# Helical Contacts on a DUF3077 Domain Surface

## The site and the starting design

The target is a DUF3077 domain-containing protein from Stenotrophomonas. The surface considered here poses a mixed chemical problem. Valine, isoleucine, leucine and alanine side chains from several helices form a greasy, shallow floor, while glutamates, aspartates, an arginine and exposed backbone groups lie among and around them. A binder must cover the nonpolar floor without burying charge unpaired, and must find polar partners at the margins. Every statement about binding below comes from computed structure models, not from measurements at the bench.

Target sequence: MNAKHVPFPGSGHNDPANTEDAVPDSHGFIANLQRIGAGASSDGHPWPEPKLPIGRRIQLADADCALAGLRIVHEVMLAAERSRQHGGPEHDVGPRVMEGLMMACLELGTHAAERVRPR

The binder is a 79-residue helical miniprotein. Its first helix and its last, helix 4, supply most of the contacts, with help from the loops beside them.

Starting design: MSELKAFLEIVADVLEINDLDDEDIIEELKEVVDSVDDDDDDDDEDVIEAFEKIIELARGTGTYYFYQIVLNILEYLLS

Backbone model:
Amino acid sequence: MNAKHVPFPGSGHNDPANTEDAVPDSHGFIANLQRIGAGASSDGHPWPEPKLPIGRRIQLADADCALAGLRIVHEVMLAAERSRQHGGPEHDVGPRVMEGLMMACLELGTHAAERVRPR
Amino acid sequence: MSELKAFLEIVADVLEINDLDDEDIIEELKEVVDSVDDDDDDDDEDVIEAFEKIIELARGTGTYYFYQIVLNILEYLLS
């Protein structure tokens, strides 16, 4: 069980990046998530290219985990929209939840793209 | 807080239908959904605390990132 090092960075800026300079030092929260380094991809196995440097394998494992989360967020968004179209009002998640899901998609996609980019 | 309950119900359903997590974790999430009172603000702290337990159970899995996103959305809704 290699559960100890998979925080996903980037969540500390729910605001646009331009507006976070007044926030108290939130690097502690994000840094704690990042220090739990990912040795494992979303399926629990190490990234399978053993010739890559360990840092690169961790980046790709992190991107894989972000893409897995993105797929689940898309499933939730699809289900929420279907419930809005076909369900009663008690099944409507509301526009704030939908905006949060859209923000999550943007963050997860951006995070994954940054991790797969060659450095 | 009917929007919160609707959201968490969908989250639980998606995880169960796609077989994306342990049945014990999904059942714990369903208990959180059942505990949400539509008009009781005191439930917000209990929901967050219960959800934090779920995050600890999911640590080291692909669903861990998803649960962090759900927590961020919950905090956004409560702001």
């Amino acid at each position: 069980m290699n559960a100890k090092h998979v925080p996903f960075p980037g969540s500390g800026h729910n605001d646009p990046a331009n507006t976070e300079d007044a926030v108290p030092d939130s690097h502690g929260f994000i840094a704690n998530l990042q220090r739990i380094g990912a040795g494992a991809s979303s399926d629990g196995h190490p990234w399978p290219e053993p010739k890559l440097p360990i840092g690169r394998r961790i980046q790709l494992a992190d991107a894989d985990c972000a893409l897995a989360g993105l797929r689940i967020v898309h499933e939730v968004m699809l289900a929420a929209e279907r419930s809005r179209q076909h369900g009663g009002p008690e099944h409507d998640v509301g526009p704030r939840v939908m905006e949060g899901l859209m923000m999550a998609c943007l963050e997860l996609g951006t995070h994954a793209a940054e991790r797969v980019r060659p450095r | 807080m009917s929007e919160l309950k609707a959201f968490l119900e969908i989250v639980a359903d998606v995880l169960e239908i796609n077989d994306l997590d342990d049945e014990d974790i999904i059942e714990e999430l369903k208990e959180v959904v059942d505990s949400v009172d539509d008009d009781d603000d005191d439930d917000d702290e209990d929901v967050i605390e219960a959800f934090e337990k779920i995050i600890e159970l999911a640590r080291g899995t692909g669903t861990y990132y998803f649960y962090q996103i759900v927590l961020n959305i919950l905090e956004y809704l409560l702001s």

## Helix 1, its leading loop and the end of helix 4

Trial 1 combined Val14Phe + Leu20Gln + Leu77Met, and the calculation strongly disfavored the result. In the starting design, Val14 in helix 1 packed on the target's Glu75 and Val76, Leu20 in the following loop covered the target's Ile72, and Leu77 in helix 4 lay against the target's Arg96 and Val97. The altered binder was not placed reliably, so its new contacts cannot be read. Polar glutamine is probably a poorer cover for Ile72 than leucine, but the trial does not show which mutation did the harm. The starting design remained the current lead.

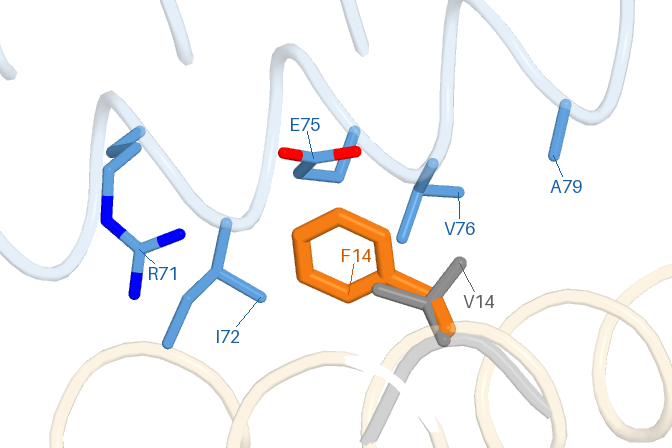
Val14Phe, with the old side chain in gray, the new one in orange and the target's Arg71, Ile72, Glu75, Val76 and Ala79 in blue. Here and below, any dashes link polar atoms that lie close in one sampled model; the description keeps to bonds found in a majority of the models.

Trial 2 made Glu3Asn + Asp43Leu + Leu77Asn to the starting design, and was predicted to bind better. Glu3, in the loop before helix 1, had packed on the target's Val93 and Gly94. Asn3 kept Val93 and its side chain formed a hydrogen bond to the backbone of Asp92. Asn77 held the Arg96 and Val97 contacts of the old leucine and added a side-chain hydrogen bond to the backbone of Val97. Residue 43 had no steady target contact before or after. The binder also shifted, bringing its Phe7 onto Val76 and Val93. Losing a negative charge near Asp92 may have helped, though the three mutations cannot be separated. This triple mutant became the current lead.

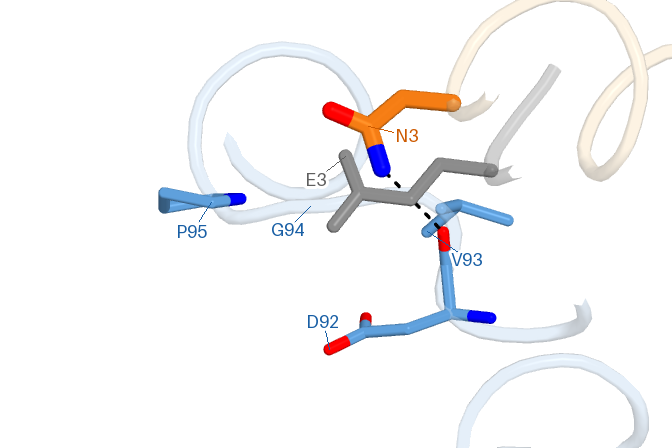
Glu3Asn beside the target's Asp92, Val93, Gly94 and Pro95.

Trial 3 paired Ile10Arg + Arg59Trp, with an outcome about level with the current lead. Ile10, in the middle of helix 1, had packed on the target's Val76, Ala79 and Ala80; Arg10 kept the two alanines but not Val76. Position 59, in a loop, had no steady target contact with either residue. The binder moved slightly, and its Asn72 gained a hydrogen bond to the target's Asn32. The nonpolar stretch of the arginine side chain may be enough to cover the alanines. The lead was unchanged.

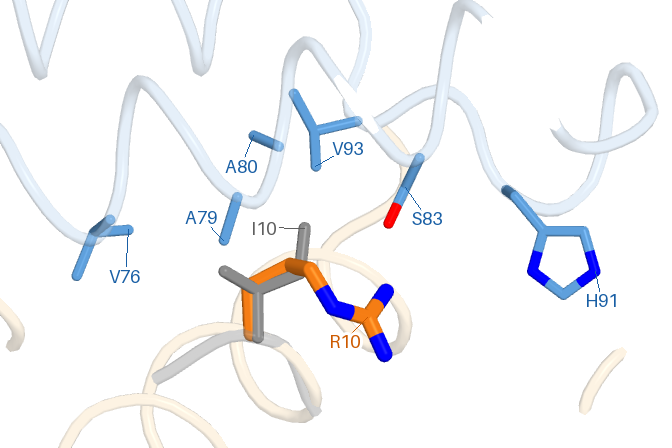
Ile10Arg, with the target's Val76, Ala79, Ala80, Ser83, His91 and Val93.

Trial 4 brought together Ser2Val + Arg59Asn + Gly62Asp, and a large predicted loss followed. Ser2 had only grazed the target's Glu90, and Val2 only grazed Val93 and Val97. Asn59, like Arg59, made no steady contact. Gly62, in the loop before helix 4, had lightly touched the target's Ser42, and Asp62 packed on it more firmly. The pose moved, and the Asn3 side chain exchanged its hydrogen bond to the Asp92 backbone for one to the Glu90 backbone. These contacts do not account for so large a drop. One possibility is the new negative charge at position 62, since Asp43 neighbors Ser42 in the target chain. The lead from trial 2 stood.

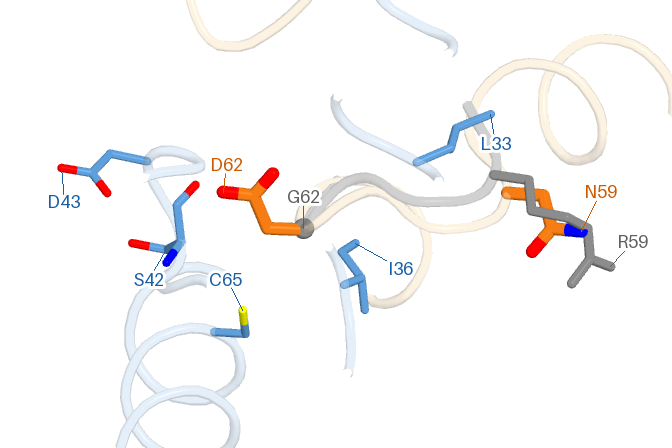
Gly62Asp and Arg59Asn, with the target's Leu33, Ile36, Ser42, Asp43 and Cys65.

Trial 5 introduced Met1Ser + Asn18His, and the pair was expected to be a stronger binder than the current lead. Asn18, near the end of helix 1, had lightly touched the target's Arg71 and Glu75. His18 packed on Glu75 and formed a hydrogen bond with it. At the chain start, Met1 had no steady contact, whereas Ser1 made slight ones with Val93, Gly94 and Pro95. The binder shifted and its Val11 came to pack on Val76. Histidine can hydrogen-bond to a carboxylate, a plausible reason for the gain, although Met1Ser was not tested apart. Both mutations were carried forward in a new lead.

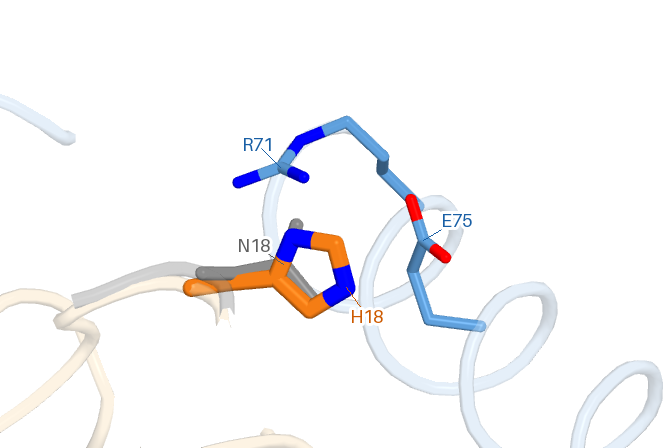
Asn18His beside the target's Arg71 and Glu75.

Trial 6 joined Asn3Gly + Ile10Phe, which the calculation disfavored by a wide margin. In the lead, the Asn3 side chain hydrogen-bonded to the backbone of the target's Glu90, its backbone paired with that of Val93, and it packed on Val93. Ile10 covered Val76, Ala79 and Ala80. No dependable placement emerged for the mutant, so the fate of these contacts is unknown. Glycine has no side chain with which to replace asparagine's hydrogen bond, and phenylalanine is much larger than isoleucine; either change could have contributed. The lead stayed as it was.

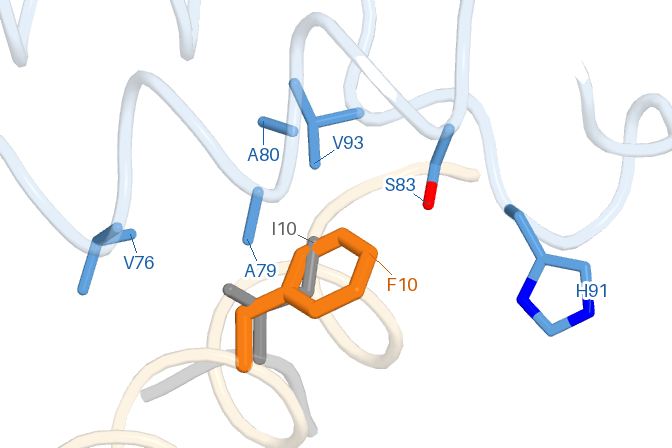
Ile10Phe, with the target's Val76, Ala79, Ala80, Ser83, His91 and Val93.

## From helix 3 across the loop into helix 4

Trial 7 tested Ala58Phe alone, and the mutant was predicted to bind far worse. Residue 58, in helix 3, had no steady target contact before or after. The effects appeared elsewhere: the pose shifted, the binder's Tyr65 gained contact with the target's Leu108, Ile69 lost contact with that same leucine, and Asn77 no longer packed on Val97. Phenylalanine is far bulkier than alanine, so it may have disturbed how helix 3 sits, but the contacts alone do not explain the size of the loss. Ala58 was retained.

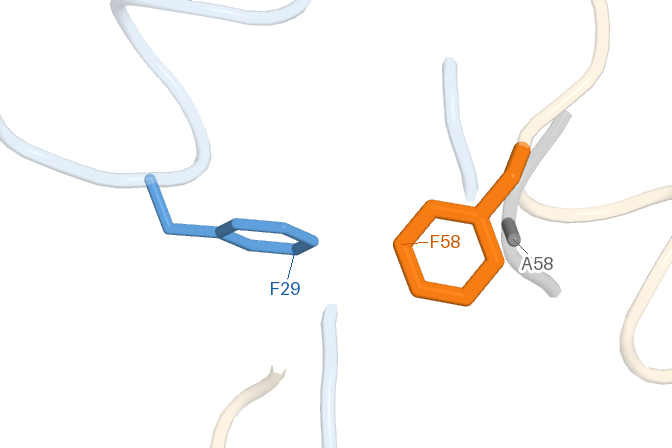
Ala58Phe, with the target's Phe29.

Trial 8 changed a single residue, Gly62Lys, and a predicted gain resulted. Gly62 had only brushed the target's Ser42. Lys62 formed a salt bridge with the target's Asp64 and packed on Ala68, while the binder's Ile10 gave up its contact with Ala79. A positive charge suits this acidic edge, which is the likely reason for the improvement. Because nothing else changed, the gain belongs to this mutation, and the lysine joined the current lead.

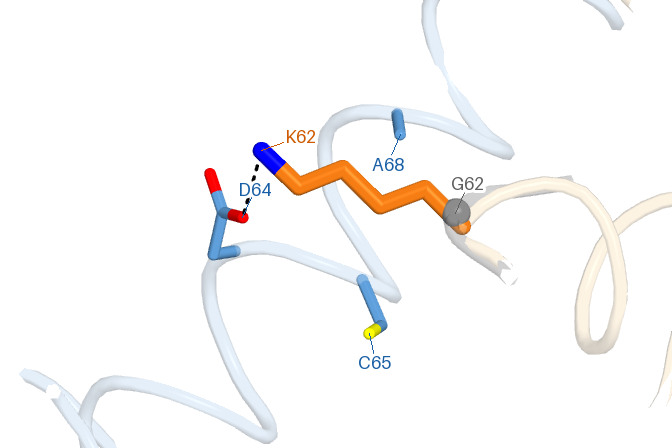
Gly62Lys, with the target's Asp64, Cys65 and Ala68.

Trial 9 applied Arg59Ile + Phe66Gln + Tyr76His, and was strongly disfavored by the calculation. Phe66, in helix 4, had packed on the target's Ile72, Val73 and Val76; Gln66 kept only Ile72. Tyr76, near the end of that helix, had packed on Arg96, made a backbone hydrogen bond to it and hydrogen-bonded to Glu99. His76 had no steady contact at all. Residue 59 remained without one. In the shifted pose the binder's Ala6, Ile10 and His18 gained contacts with His91, Ala79 and Ile72 respectively, but Leu15 and Leu20 left Ile72 and Tyr65 lost a hydrogen bond to Asp62. Polar glutamine is a poor match for the nonpolar patch under Phe66, though the blame cannot be divided among the three. The lead did not change.

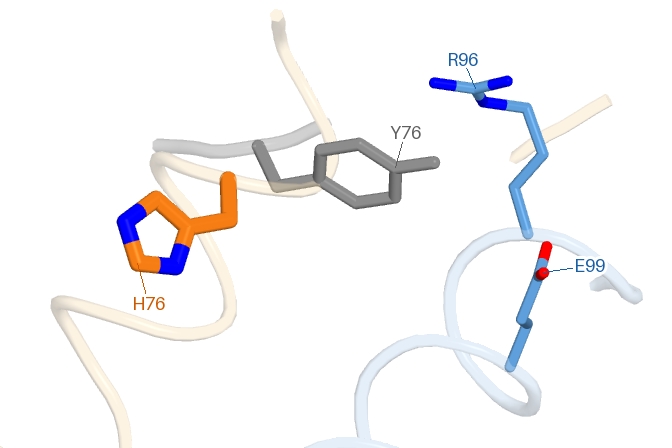
Tyr76His beside the target's Arg96 and Glu99.

Trial 10 combined Asp46Glu + Ile69Ser, and the calculation favored it over the current lead. Residue 46, in helix 3, touched nothing steadily in either form. Ile69, in helix 4, had packed on the target's Ala104, while Ser69 made only light contacts with Val73, Ala104 and Leu108. With a small shift in pose, the Asn77 side chain hydrogen-bonded to the Val97 backbone, and Leu15 lost Ile72. The new hydrogen bond may have helped, but the contacts do not clearly explain the gain, nor is it known which mutation produced it. Both entered the new lead.

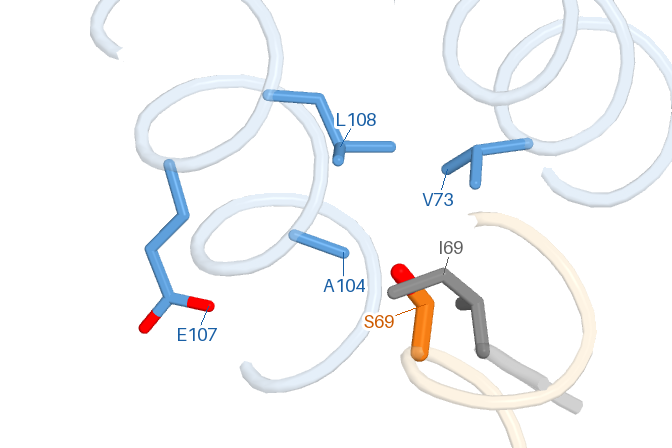
Ile69Ser, with the target's Val73, Ala104, Glu107 and Leu108.

## Phe7 and the contact face of helix 4

Trial 11 replaced one side chain, Phe7Ile, and the mutant was expected to be a weaker binder. Phe7, in helix 1, had packed on the target's Val76, Val93 and Val97; Ile7 kept the last two and lost Val76. In helix 4, Tyr76 lost its packing on Glu99 and Met103, and Asn77 lost its hydrogen bond to the Val97 backbone. The smaller isoleucine probably covers less of this valine-rich patch than the aromatic ring did. Phe7 stayed in the lead.

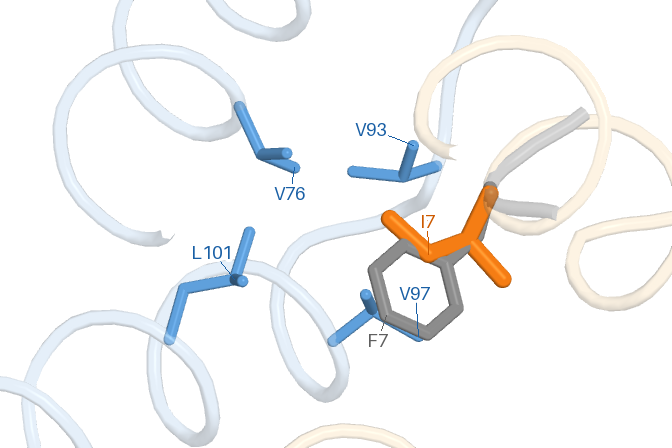
Phe7Ile, with the target's Val76, Val93, Val97 and Leu101.

Trial 12 made only Tyr76Ser, and the calculation found little difference from the current lead. Tyr76 had packed on the target's Arg96, Glu99 and Met103, hydrogen-bonded to Glu99 and made a backbone hydrogen bond to Arg96. Ser76 kept only that backbone bond. Asn77 also lost its contacts with Arg96 and Val97, while Phe7 gained Leu101. The added nonpolar contact may have offset part of the loss; in any case, the many contacts of the tyrosine side chain appear worth little on balance. The lead kept Tyr76.

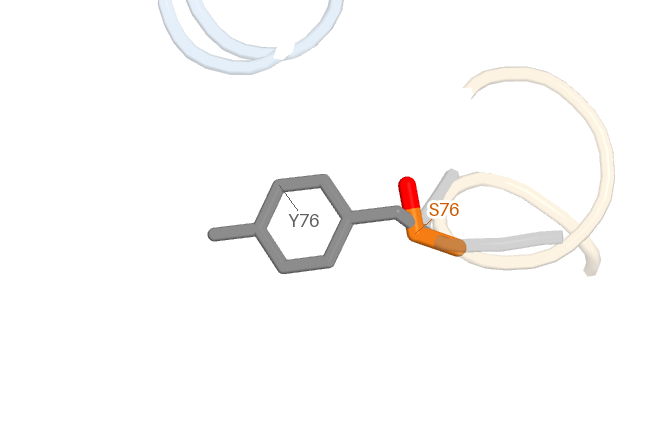
Tyr76Ser, in a view with no target residue close enough to be drawn.

Trial 13 united Leu20Ala + Lys62Arg + Ile73Ser, with a large predicted loss. Leu20 had packed on the target's Ile72, and Ala20 had no steady contact. Arg62 packed on Ser42, as Lys62 did in the lead's current pose. Ile73, in helix 4, had packed on Gly100 and Leu101; Ser73 lost Leu101 but hydrogen-bonded to the backbones of Gly100 and Ala104. Phe7 gained Leu101, Leu15 gained Ile72 and Ser69 gained a hydrogen bond to Glu107, yet Tyr76 lost both of its hydrogen bonds and its packing on Arg96. Two nonpolar side chains had been cut back, which may outweigh the new polar contacts. The lead was kept.

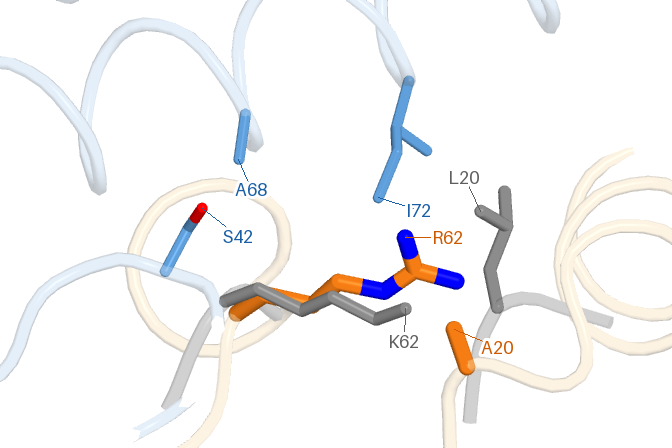
Lys62Arg and Leu20Ala, with the target's Ser42, Ala68 and Ile72.

Trial 14 paired Phe7Tyr + Ile73Val, and the two together came out roughly even with the current lead. Tyr7 kept Val76, Val93 and Val97 and added Leu101. Val73 kept Gly100 and Leu101 and added Val97. Tyr76 also gained Gly100, and the Asn77 side chain a hydrogen bond to the Arg96 backbone. Both replacements preserve the broad character of the originals, one aromatic and the other branched and nonpolar, which fits the small effect. Neither was adopted.

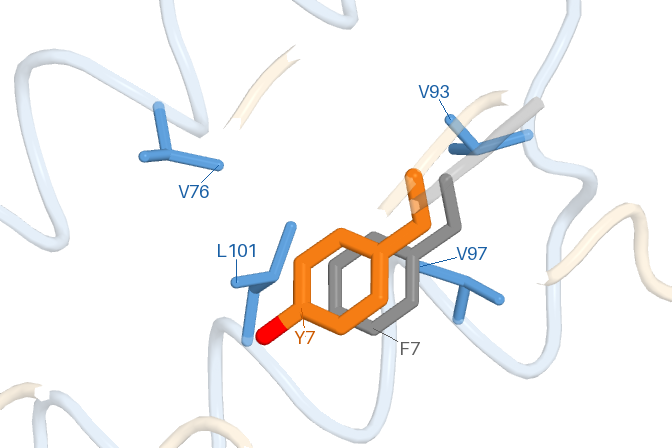
Phe7Tyr, with the target's Val76, Val93, Val97 and Leu101.

Trial 15 carried Tyr65Asn + Tyr76Asp, and was predicted to bind worse. Tyr65, early in helix 4, had hydrogen-bonded to the target's Asp62 and His111 and packed on both, as well as on Cys65, Ala66 and Leu108. Asn65 kept only Ala66 and Leu108 and made a side-chain hydrogen bond to the Cys65 backbone. Asp76 retained just the backbone hydrogen bond to Arg96. Phe7 gained Leu101, but Asn3 lost its hydrogen bonds to Glu90 and Val93, and Asn77 lost its own to Val97. Asparagine is smaller than tyrosine and lacks its ring, a likely part of the loss, although a negative charge near Glu99 could also have contributed. The lead held.

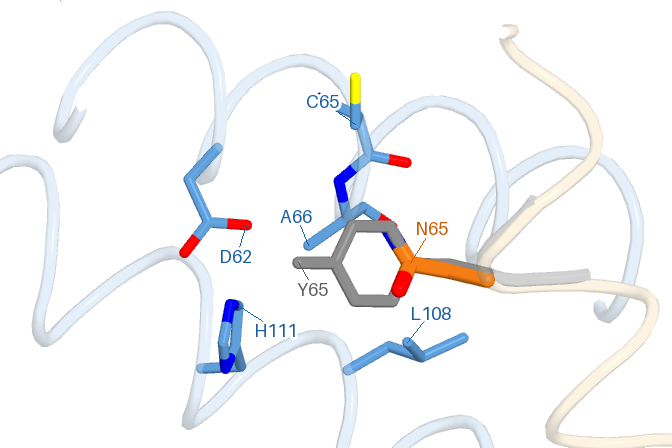
Tyr65Asn, with the target's Asp62, Cys65, Ala66, Leu108 and His111.

## The rim loops and the core of helix 1

Trial 16 combined Leu20Phe + Arg59Lys, and no real change was predicted. Phe20 kept the target's Ile72 and also packed on Arg71 and Glu75. Arg59 had lightly touched Ile36, a contact Lys59 did not keep. Both leucine and phenylalanine are nonpolar enough to cover Ile72, which may be what matters here. The lead retained Leu20 and Arg59.

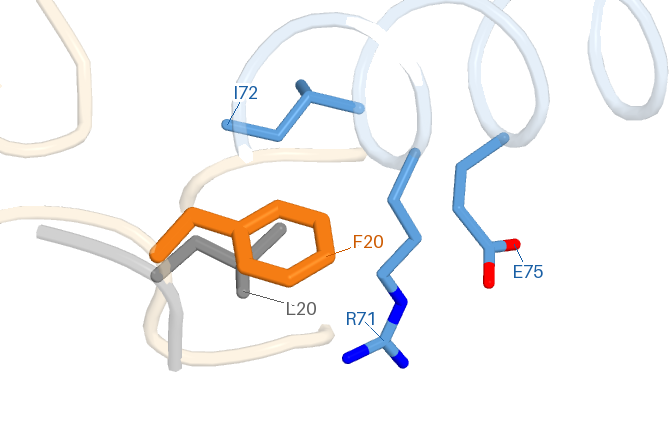
Leu20Phe, with the target's Arg71, Ile72 and Glu75.

Trial 17 put Asn3Asp and Lys62Gln together, and the calculation again rated the variant close to the current lead. Asp3 still packed on the target's Val93 but lost the hydrogen bonds to Glu90 and Val93. Gln62 kept its packing on Ser42 and gained a backbone-to-backbone hydrogen bond with it. That new bond may have balanced some of the loss at position 3, but the pair leaves this open. Neither mutation was carried forward.

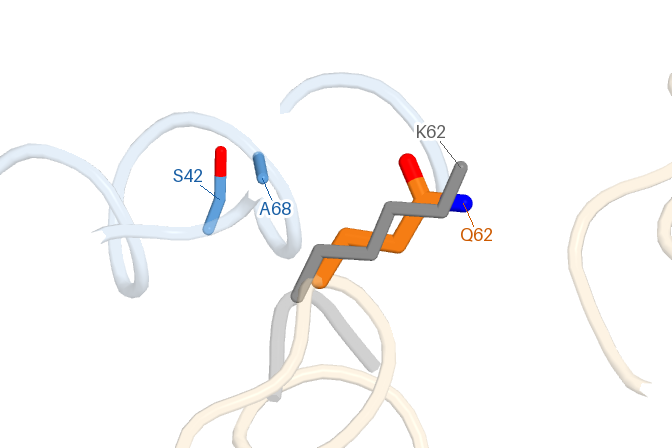
Lys62Gln beside the target's Ser42 and Ala68.

Trial 18 gathered Ile10Thr + Ile73Ala + Tyr76Asn, and a severe predicted loss followed. Ile10 had packed on the target's Val76 and Ala80, whereas Thr10 packed only on Ala79. Ala73 kept Gly100 but lost Leu101, and Asn76 had no steady contact. Phe7 gained Leu101, Ser69 gained Leu108, and Asn77 made a backbone hydrogen bond to Arg96 while losing its contacts with Val97. The reduced nonpolar cover at positions 10 and 73 is a reasonable explanation, with the individual shares unknown. The lead was unaffected.

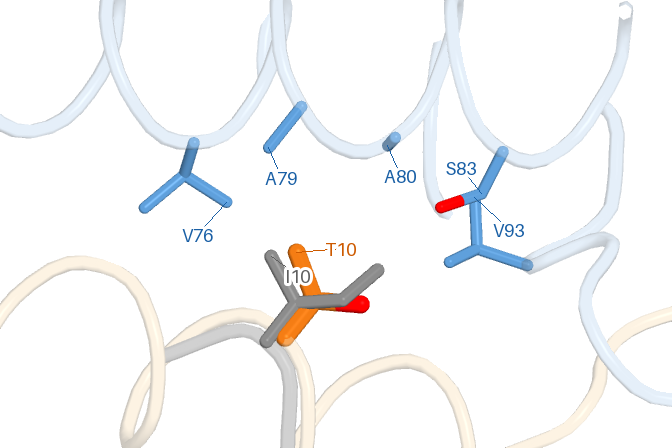
Ile10Thr, with the target's Val76, Ala79, Ala80, Ser83 and Val93.

Trial 19 joined Ile10Asn + Val14Met, which was predicted to bind far worse. Asn10 only grazed the target's Val93, leaving Val76 and Ala80. Met14 packed on Ala79 and Ala80 in place of the Glu75 and Val76 contacts of Val14. Asn3 lost its packing on Val93 and its hydrogen bonds to Glu90 and Val93. A polar asparagine facing this nonpolar floor is a likely contributor, but the effect of Val14Met was not isolated. The current lead stood.

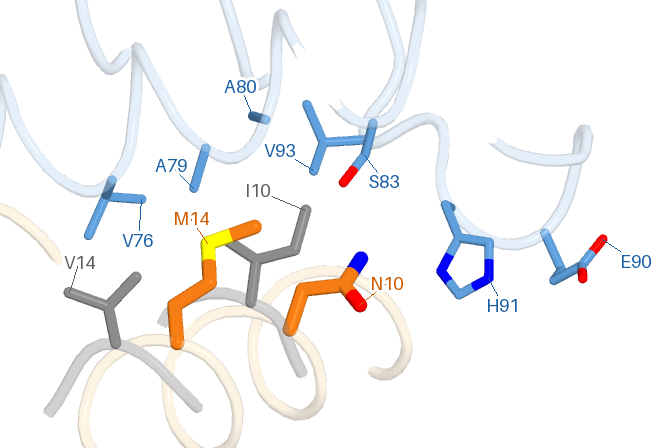
Val14Met and Ile10Asn, with the target's Val76, Ala79, Ala80, Ser83, Glu90, His91 and Val93.

## The resulting design

The best design overall was the lead established in trial 10, predicted to bind far better than the starting design. It carries Met1Ser, Glu3Asn, Asn18His, Asp43Leu, Asp46Glu, Gly62Lys, Ile69Ser and Leu77Asn.

Final design: SSNLKAFLEIVADVLEIHDLDDEDIIEELKEVVDSVDDDDDDLDEEVIEAFEKIIELARGTKTYYFYQSVLNILEYNLS

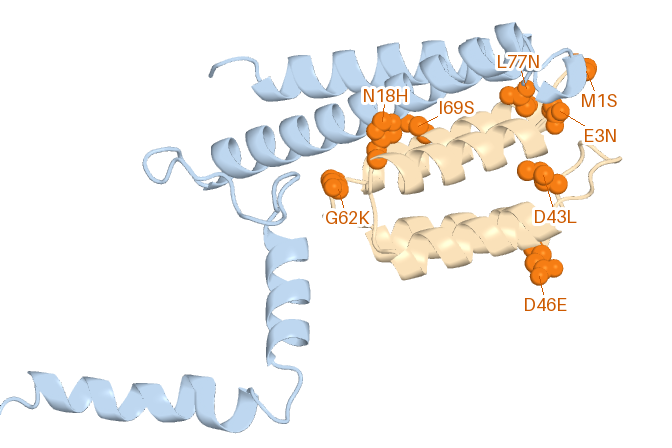
The whole final complex, with the target in pale blue, the binder in pale orange and the side chains that differ from the start as orange spheres.

## What this target wants from a binder

The predictions favor a nonpolar center with selected polar contacts around it. At position 7, facing the target's Val76, Val93 and Val97, they favor an aromatic residue: tyrosine was tolerated alongside Ile73Val, while isoleucine alone was worse. Position 10 suits isoleucine. Arginine was tolerated in an earlier lead, but phenylalanine, threonine and asparagine all appeared in combinations that fell sharply. Leucine or phenylalanine serves at position 20 over Ile72, and isoleucine or valine at position 73 over Gly100 and Leu101. Phe66 and Tyr65 also appear worth keeping, though their replacements were tested only in company.

At the rim, the clearest lesson is Lys62, which improved on glycine by itself near an acidic edge; aspartate there came with a large loss, in a group of three. His18 near Glu75, and Asn3 and Asn77 near exposed backbone, arrived in favorable combinations, so their separate worth is unproven. Aspartate at position 3 was tolerated together with Lys62Gln. Tyr76 makes many contacts, yet serine did about as well.

The predictions advise against trimming or adding polarity over the nonpolar floor, and against bulk at position 58, even though that residue does not touch the target. They also caution against judging a mutation by its contact list alone: Ile69Ser gave up packing in a pair that improved.